User: The target is an IrrE N-terminal-like domain-containing protein from Planococcaceae, possibly just one domain of it, and the binder is a nanobody.

Target sequence: MTRTYNNIEEYITQFLSRLGIYYPHQLNAEDIASRLGLGIYYLPFESMFIDGNFFIDIRKNDAEQWEDFGHELCHALWHAGDQAIIPISMRDYQEWKADNFAQHLCIPTFMLDRLEMPNTDKRAIWLIVETFGVTWEFAEKRLRQYMQNLMYR

Starting nanobody: QVQLQESGGGLVQAGGSLRLSCAVSGSIFSLSFLDWYRQAPGKQRELVASLLSARITIYADSVKGRFTITRDNAKNTVYLQMNSLKPEDTAVYYCHADDRADFFSDDPEEYWGQGTQVTVSS

A model of the two together, with the target as the first chain:
Amino acid sequence: MTRTYNNIEEYITQFLSRLGIYYPHQLNAEDIASRLGLGIYYLPFESMFIDGNFFIDIRKNDAEQWEDFGHELCHALWHAGDQAIIPISMRDYQEWKADNFAQHLCIPTFMLDRLEMPNTDKRAIWLIVETFGVTWEFAEKRLRQYMQNLMYR
Amino acid sequence: QVQLQESGGGLVQAGGSLRLSCAVSGSIFSLSFLDWYRQAPGKQRELVASLLSARITIYADSVKGRFTITRDNAKNTVYLQMNSLKPEDTAVYYCHADDRADFFSDDPEEYWGQGTQVTVSS
């Protein structure tokens, strides 16, 4: 069986489709939280998700806040337990999963597939930053993942 | 391999209630999305309700406040409670599941039940 998308790419596609989100301009933390029936608040402490509410660190810039939202959304979807009572190795796995989820939620593969990607890395990263409202380092990491996965499709 | 079997459909008068069940063979914990879709004659299949996680649900606007999706992990069963039914709710209802969220899944597939007919008479 030949796979077009890997598991997280397919999950994000199906997740966003259920929310009616198909284009980069629809990627907005407040709109997504609203569509999920969840609260969102901006406060001066480290971002977290508790009891159906996102708390996003207001001390960060807009792009970093968007990335934090993606990270915390993963916790809202899969990591419902108290992380203080699970093994440290399980906690590290959950954080890795949340970081990877954030990369794919904020920069979905099916939306990247529709872009006319420049053939130089710097211009491609710049396009991703402008299109998806993320930081340079975040876009660079995602581009490397995307190009590696595209080569092996 | 996951298999889905719907039950609980039937004929009901407008304003009535039905509860659909979807028995899931295999582990329900490995499934990323648990959904109900419906297809009325001559219409496209549409999403009715989705369990995006244990605690997060979404609904089509046409059914909000009337339908509730739940799961019973002990019974490996997903339910759709349908209240205040209208003739417009008449359709074949399909259970749907998707296991593509787990990086370690050996069989990342989507699964459909065969459907159960719901008919709401005026």

Where do they meet?

Model: On a mostly helical surface that includes the target's Y11, F15, R18, L36 and L77, reached by all three CDRs. Numbering is sequential along each chain, not an antibody scheme. The structures and binding effects here all come from a model, with nothing measured by assay.

User: What does S105G in the binder's CDR3 do?

Model: Predicted binding is essentially unchanged. Serine only grazes the target's N7, and glycine does the same. The starting design remains the current lead.

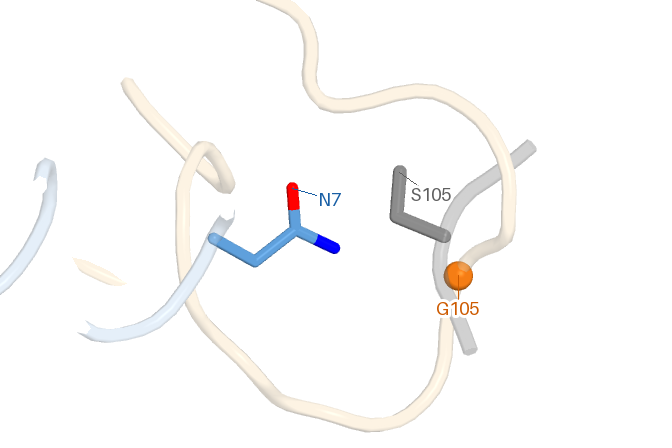
S105G near target N7, with the old side chain gray, the new one orange and target residues blue. The close-ups each come from a single predicted structure, whose polar contacts are dashed; the description keeps to bonds found in a majority of the models.

User: And F104V, next door?

Model: That is predicted to bind worse, so it is dropped. Phenylalanine only brushes the target's Y93, and valine brushes Y93 and N7, which explains little. Farther off, binder F33 loses contact with target Q14.

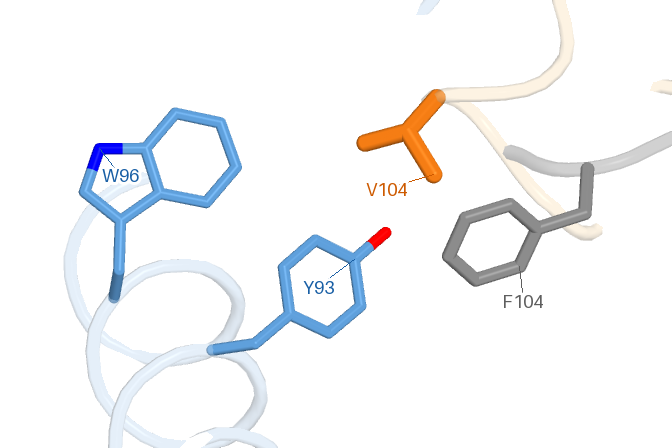
F104V with target Y93 and W96, the old binder laid onto the new pose.

User: What about R100Y, also in CDR3?

Model: It is a predicted gain and becomes the current lead. Arginine lies against the target's E10 and forms a salt bridge with it. Tyrosine gives up the charge pair but covers E10, Y11 and Q14, suggesting that a broad ring suits this helix face better.

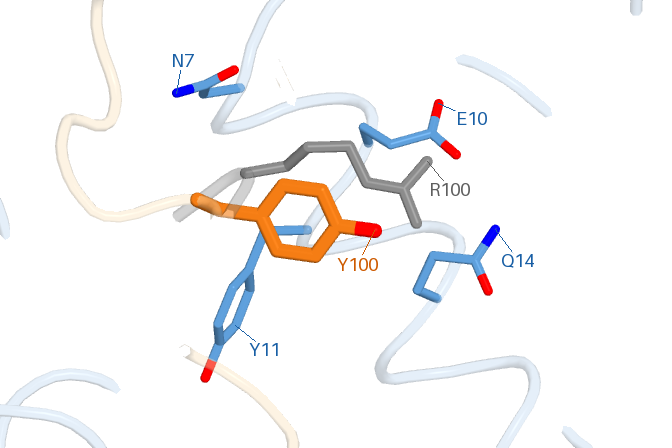
R100Y with target N7, E10, Y11 and Q14.

User: Then Y100P?

Model: A large predicted loss, and tyrosine stays. The model finds no reliable placement for the binder. Proline removes the ring covering target E10, Y11 and Q14 and constrains the backbone, either of which could matter.

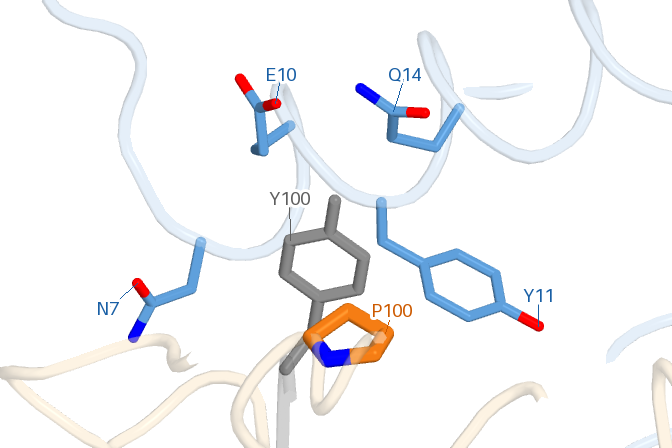
Y100P with target N7, E10, Y11 and Q14.

User: How do S50R and I58T fare together in CDR2?

Model: They are expected to reduce affinity sharply and are not kept. In the current lead, S50 skims the target's R18, while I58 rests against R18, L19 and L36. The variant has no dependable pose. An arginine beside R18 may be repelled, and threonine offers less hydrophobic surface, but the effects cannot be separated.

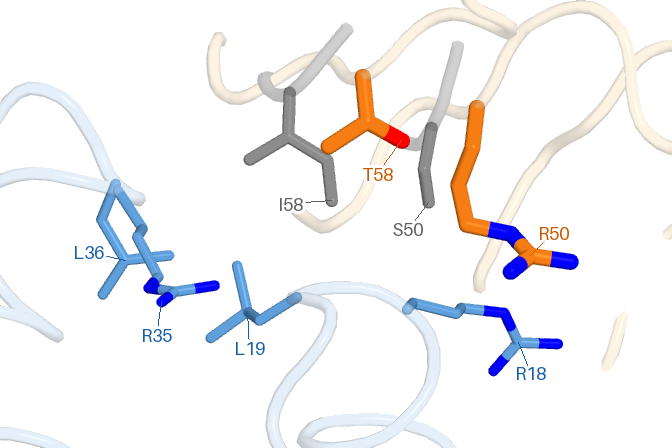
S50R and I58T with target R18, L19, R35 and L36.

User: And S53R with I58Q?

Model: This design is predicted to bind far worse and is discarded. Again the model cannot settle on a complex. S53 ordinarily sits against the target's L77, so both substitutions put long polar side chains beside leucines, a plausible mismatch.

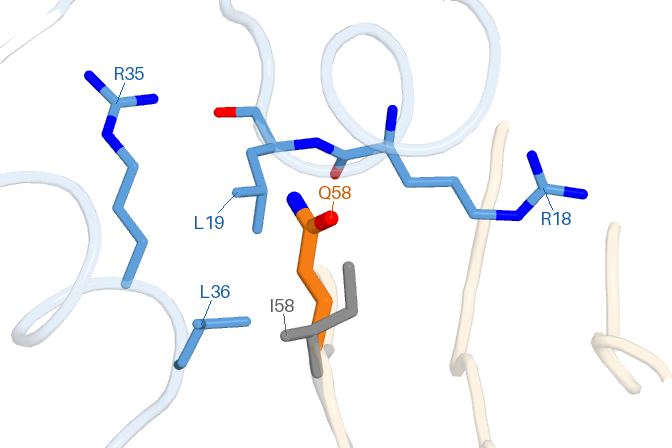
I58Q with target R18, L19, R35 and L36, the variant laid onto the earlier design's pose.

User: What happens with D98E and S105G in CDR3?

Model: The pair is expected to enhance affinity and joins Y100 in the current lead. Glutamate keeps aspartate's salt bridge to the target's R18. G105 now forms a backbone-to-backbone hydrogen bond with target N7, binder D107 bonds to N7 too, and Y100 leans against it. The loop may be better seated, though S105G alone made no difference earlier and D98E is not seen alone.

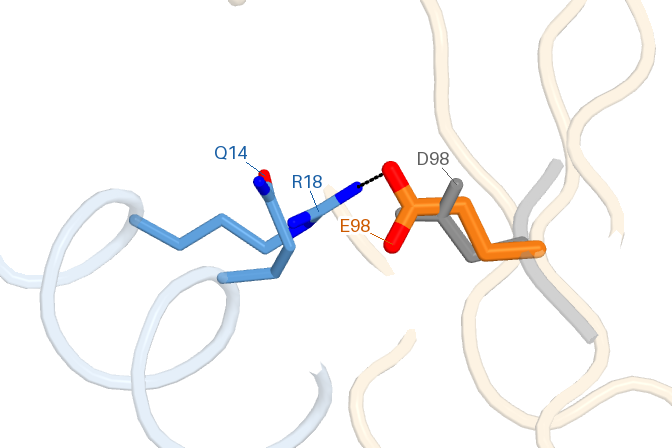
D98E with target Q14 and R18.

User: What about E98W?

Model: It is a predicted loss, so glutamate stays. Tryptophan reaches the target's E10 and Q14 but gives up the R18 salt bridge. Binder G105 and D107 lose their bonds to N7, and S32 leaves target Y11. The added surface apparently cannot repay those losses.

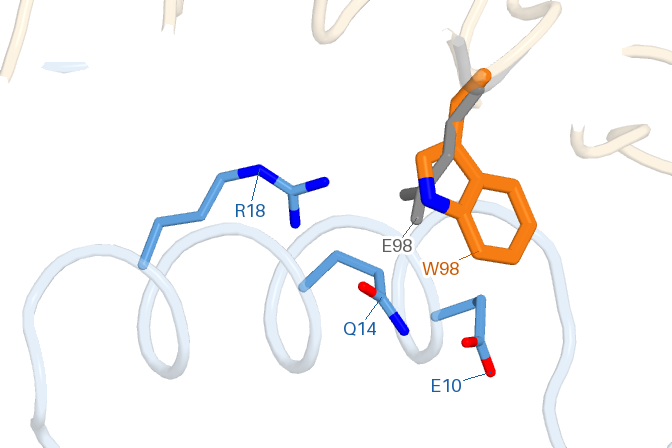
E98W with target E10, Q14 and R18.

User: How about L52Y with S53M in CDR2?

Model: Predicted binding is far worse, and neither is retained. L52 normally meets the target's F15 and S53 meets L77, but this variant yields no trustworthy pose. Two larger side chains may crowd that patch.

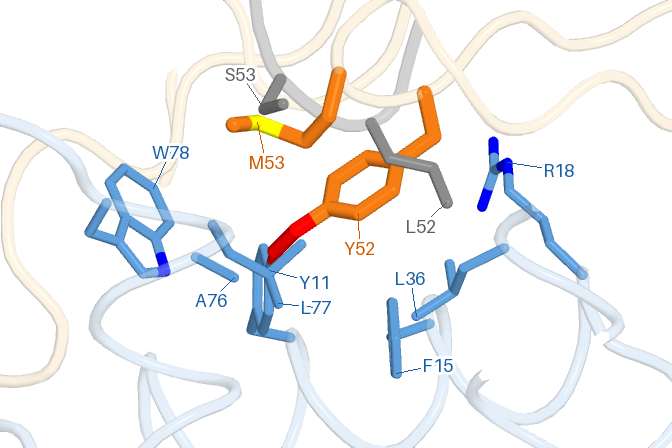
L52Y and S53M with target Y11, F15, R18, L36, A76, L77 and W78.

User: And F103L with F104M in CDR3?

Model: This design is predicted to bind better and becomes the current lead. F103 contacts the target's I8, W78, K97 and F101; leucine keeps that hydrophobic cluster while trading K97 for Y11. Methionine preserves the contact F104 now has with target W96 and adds a backbone hydrogen bond to N7. Binder D102 switches its backbone bond from N7 to K97. Flexible aliphatic side chains may fit more easily among these aromatics, though the credit belongs to the pair.

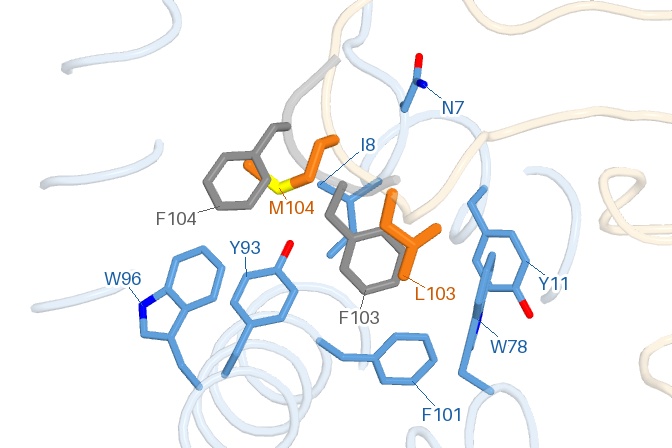
F103L and F104M with target N7, I8, Y11, W78, Y93, W96 and F101.

User: What does L52G do?

Model: It brings a large predicted loss and is rejected. Leucine's contact with the target's F15 disappears, glycine makes no stable contact, and the binder shifts. Framework L47 leaves target R18 and CDR3's hydrogen bonds rearrange, suggesting that L52 helps hold the whole pose.

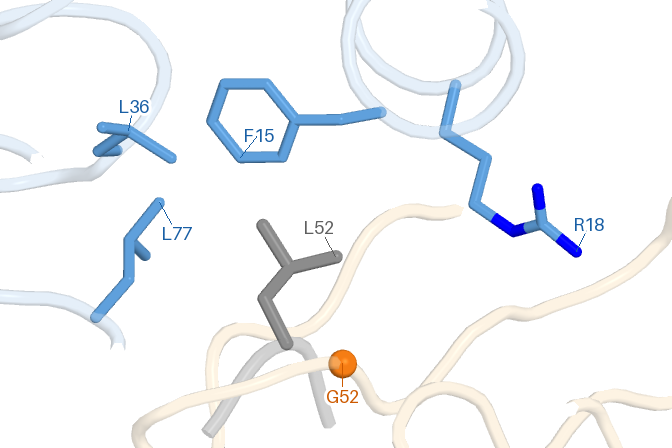
L52G with target F15, R18, L36 and L77.

User: And L52S?

Model: That is expected to reduce affinity, less severely than glycine, and leucine stays. Serine loses the target's F15 and only grazes L77. Binder A54 picks up L77, but F33 loses Q14. A small polar group seems a poor replacement for leucine against an aromatic ring.

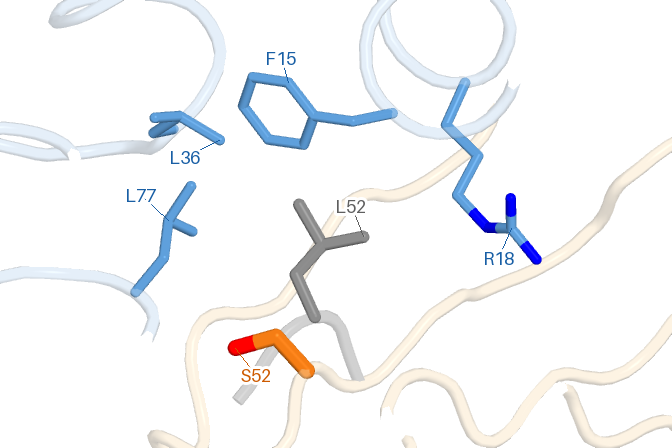
L52S with target F15, R18, L36 and L77.

User: What about S32E in CDR1 with S50L in CDR2?

Model: Together they are predicted to bind far worse and are left behind. Glutamate keeps serine's contact with the target's Y11 and adds W78, while leucine presses on R18, which S50 only skimmed. However, binder L47 loses R18, and I58 loses R18 and L19. Leucine may displace its neighbors, or the new charge may sit badly among aromatics.

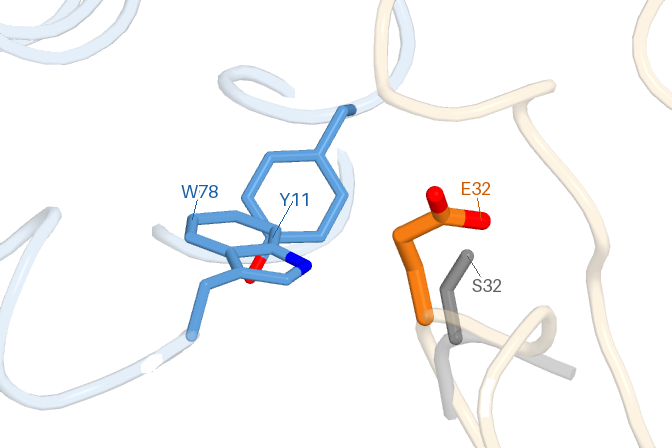
S32E with target Y11 and W78.

User: How do L52H and I56T fare in CDR2?

Model: The result is a large predicted loss, leaving the current lead in place. Histidine hydrogen-bonds to the target's Y11 and touches L77 but abandons F15. Threonine keeps isoleucine's contact with L36 but loses A76. Binder S32 and F33 also let go of Y11 and Q14, respectively. One reading is that polar groups serve this hydrophobic patch poorly.

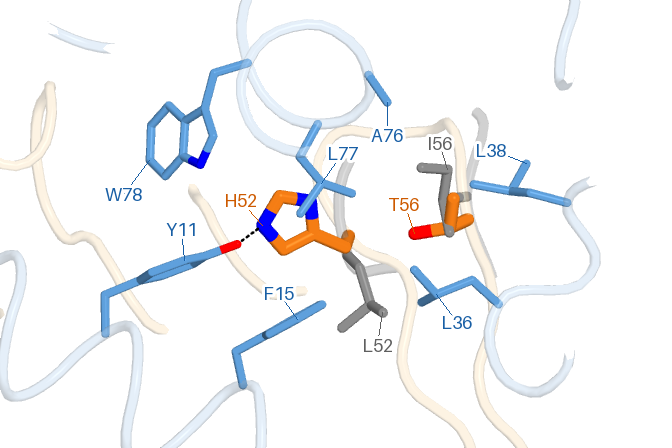
L52H and I56T with target Y11, F15, L36, L38, A76, L77 and W78.

User: And F33V in CDR1?

Model: It is expected to reduce affinity greatly, so phenylalanine stays. The ring spans the target's Y11, Q14, F15 and R18, whereas valine reaches only Y11 and R18. Contacts appear at target L77 and W78, but binder Y100 and D102 lose their backbone bonds to N7 and K97. Valine is probably too small to bridge these helical turns.

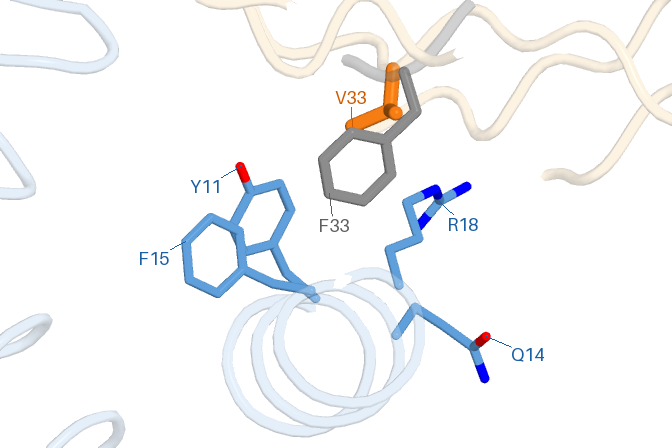
F33V with target Y11, Q14, F15 and R18.

User: What about D102N with D106Y in CDR3?

Model: The pair is predicted to bind worse and is not adopted. Position 102 moves its backbone bond from the target's K97 to N7, and tyrosine touches N6 just as aspartate did. Binder L103 gains a backbone bond to I8 but loses F101, and Y100 loses its bond to N7. These mixed exchanges leave the cause unclear.

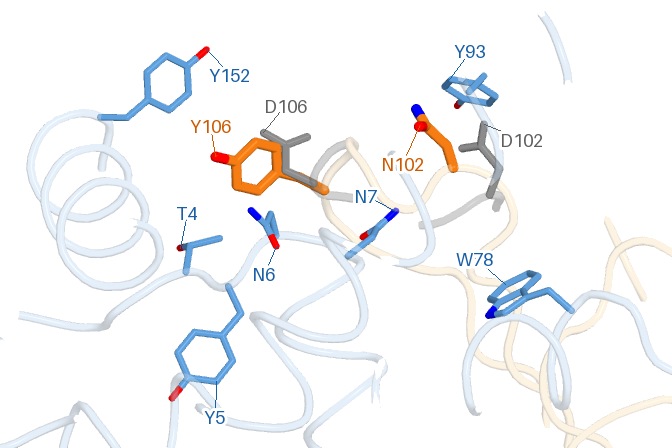
D102N and D106Y with target T4, Y5, N6, N7, W78, Y93 and Y152.

User: And M104T?

Model: Predicted binding is about level, and methionine is kept. Threonine loses the backbone bond to the target's N7 and only brushes N7, Y93 and W96. Methionine's closer contact with W96 therefore looks dispensable.

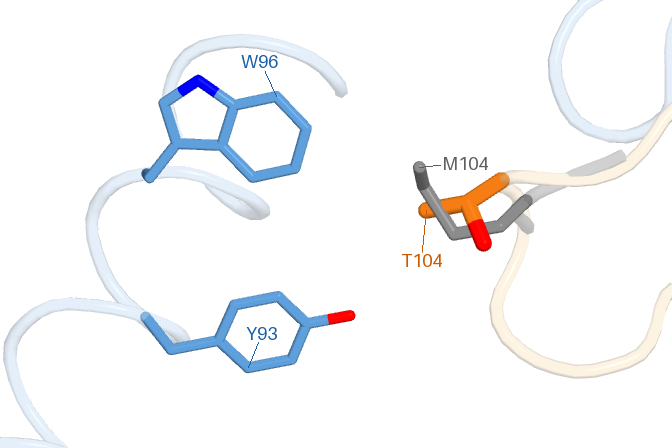
M104T with target Y93 and W96.

User: What do A101G and P108A do in CDR3?

Model: No clear change is predicted, so the current lead stands. Position 101 grazes the target's N7 and W78 either way. A108 swaps proline's contact with E10 for a backbone bond to N7, and binder L103 and D106 gain backbone bonds to I8 and N7. A more flexible loop might offset those additions.

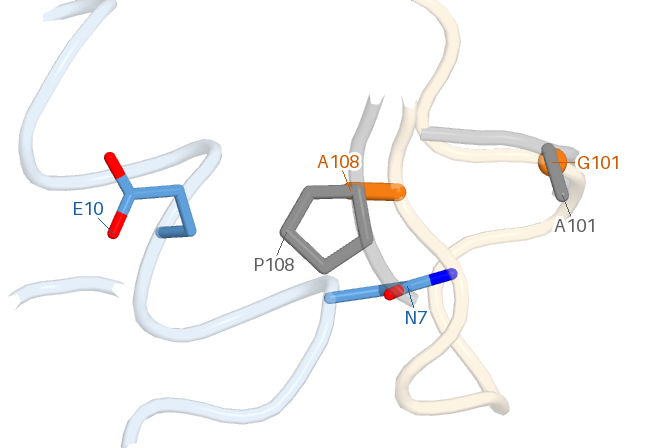
A101G and P108A with target N7 and E10.

User: Which design is best overall?

Model: The one carrying D98E, R100Y, F103L, F104M and S105G, all in CDR3. It is predicted to bind far better than the start, with a confidently modelled interface.

Final sequence: QVQLQESGGGLVQAGGSLRLSCAVSGSIFSLSFLDWYRQAPGKQRELVASLLSARITIYADSVKGRFTITRDNAKNTVYLQMNSLKPEDTAVYYCHAEDYADLMGDDPEEYWGQGTQVTVSS

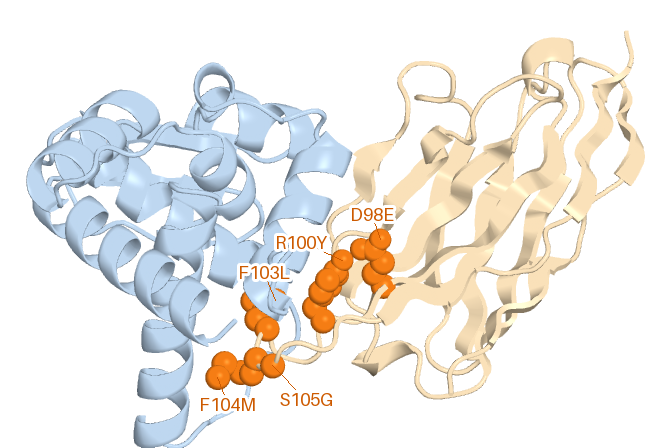
The whole final complex, with the target pale blue, the binder pale orange and side chains that differ from the start as orange spheres.

User: So what does this target want from a binder?

Model: The predictions favor an aromatic ring at binder position 33, across target Y11 to R18, and leucine at 52 against F15. They favor tyrosine at 100 along E10 and Y11, and acidic residues at 35 and 98 paired with R18. In the best design, isoleucines at 56 and 58 cover the patch around L36, A76 and L19, L103 sits among I8, Y11, W78 and F101, and the CDR3 backbone bonds to N7. Positions 101, 105 and 108 look more tolerant, and 104 accepts methionine or threonine, although valine is a predicted loss in the starting design.

The predictions argue against shrinking 33 or 52, proline at 100, and trading the charge at 98 for tryptophan. Bulkier or more polar CDR2 residues also fare poorly, though that evidence comes from paired substitutions.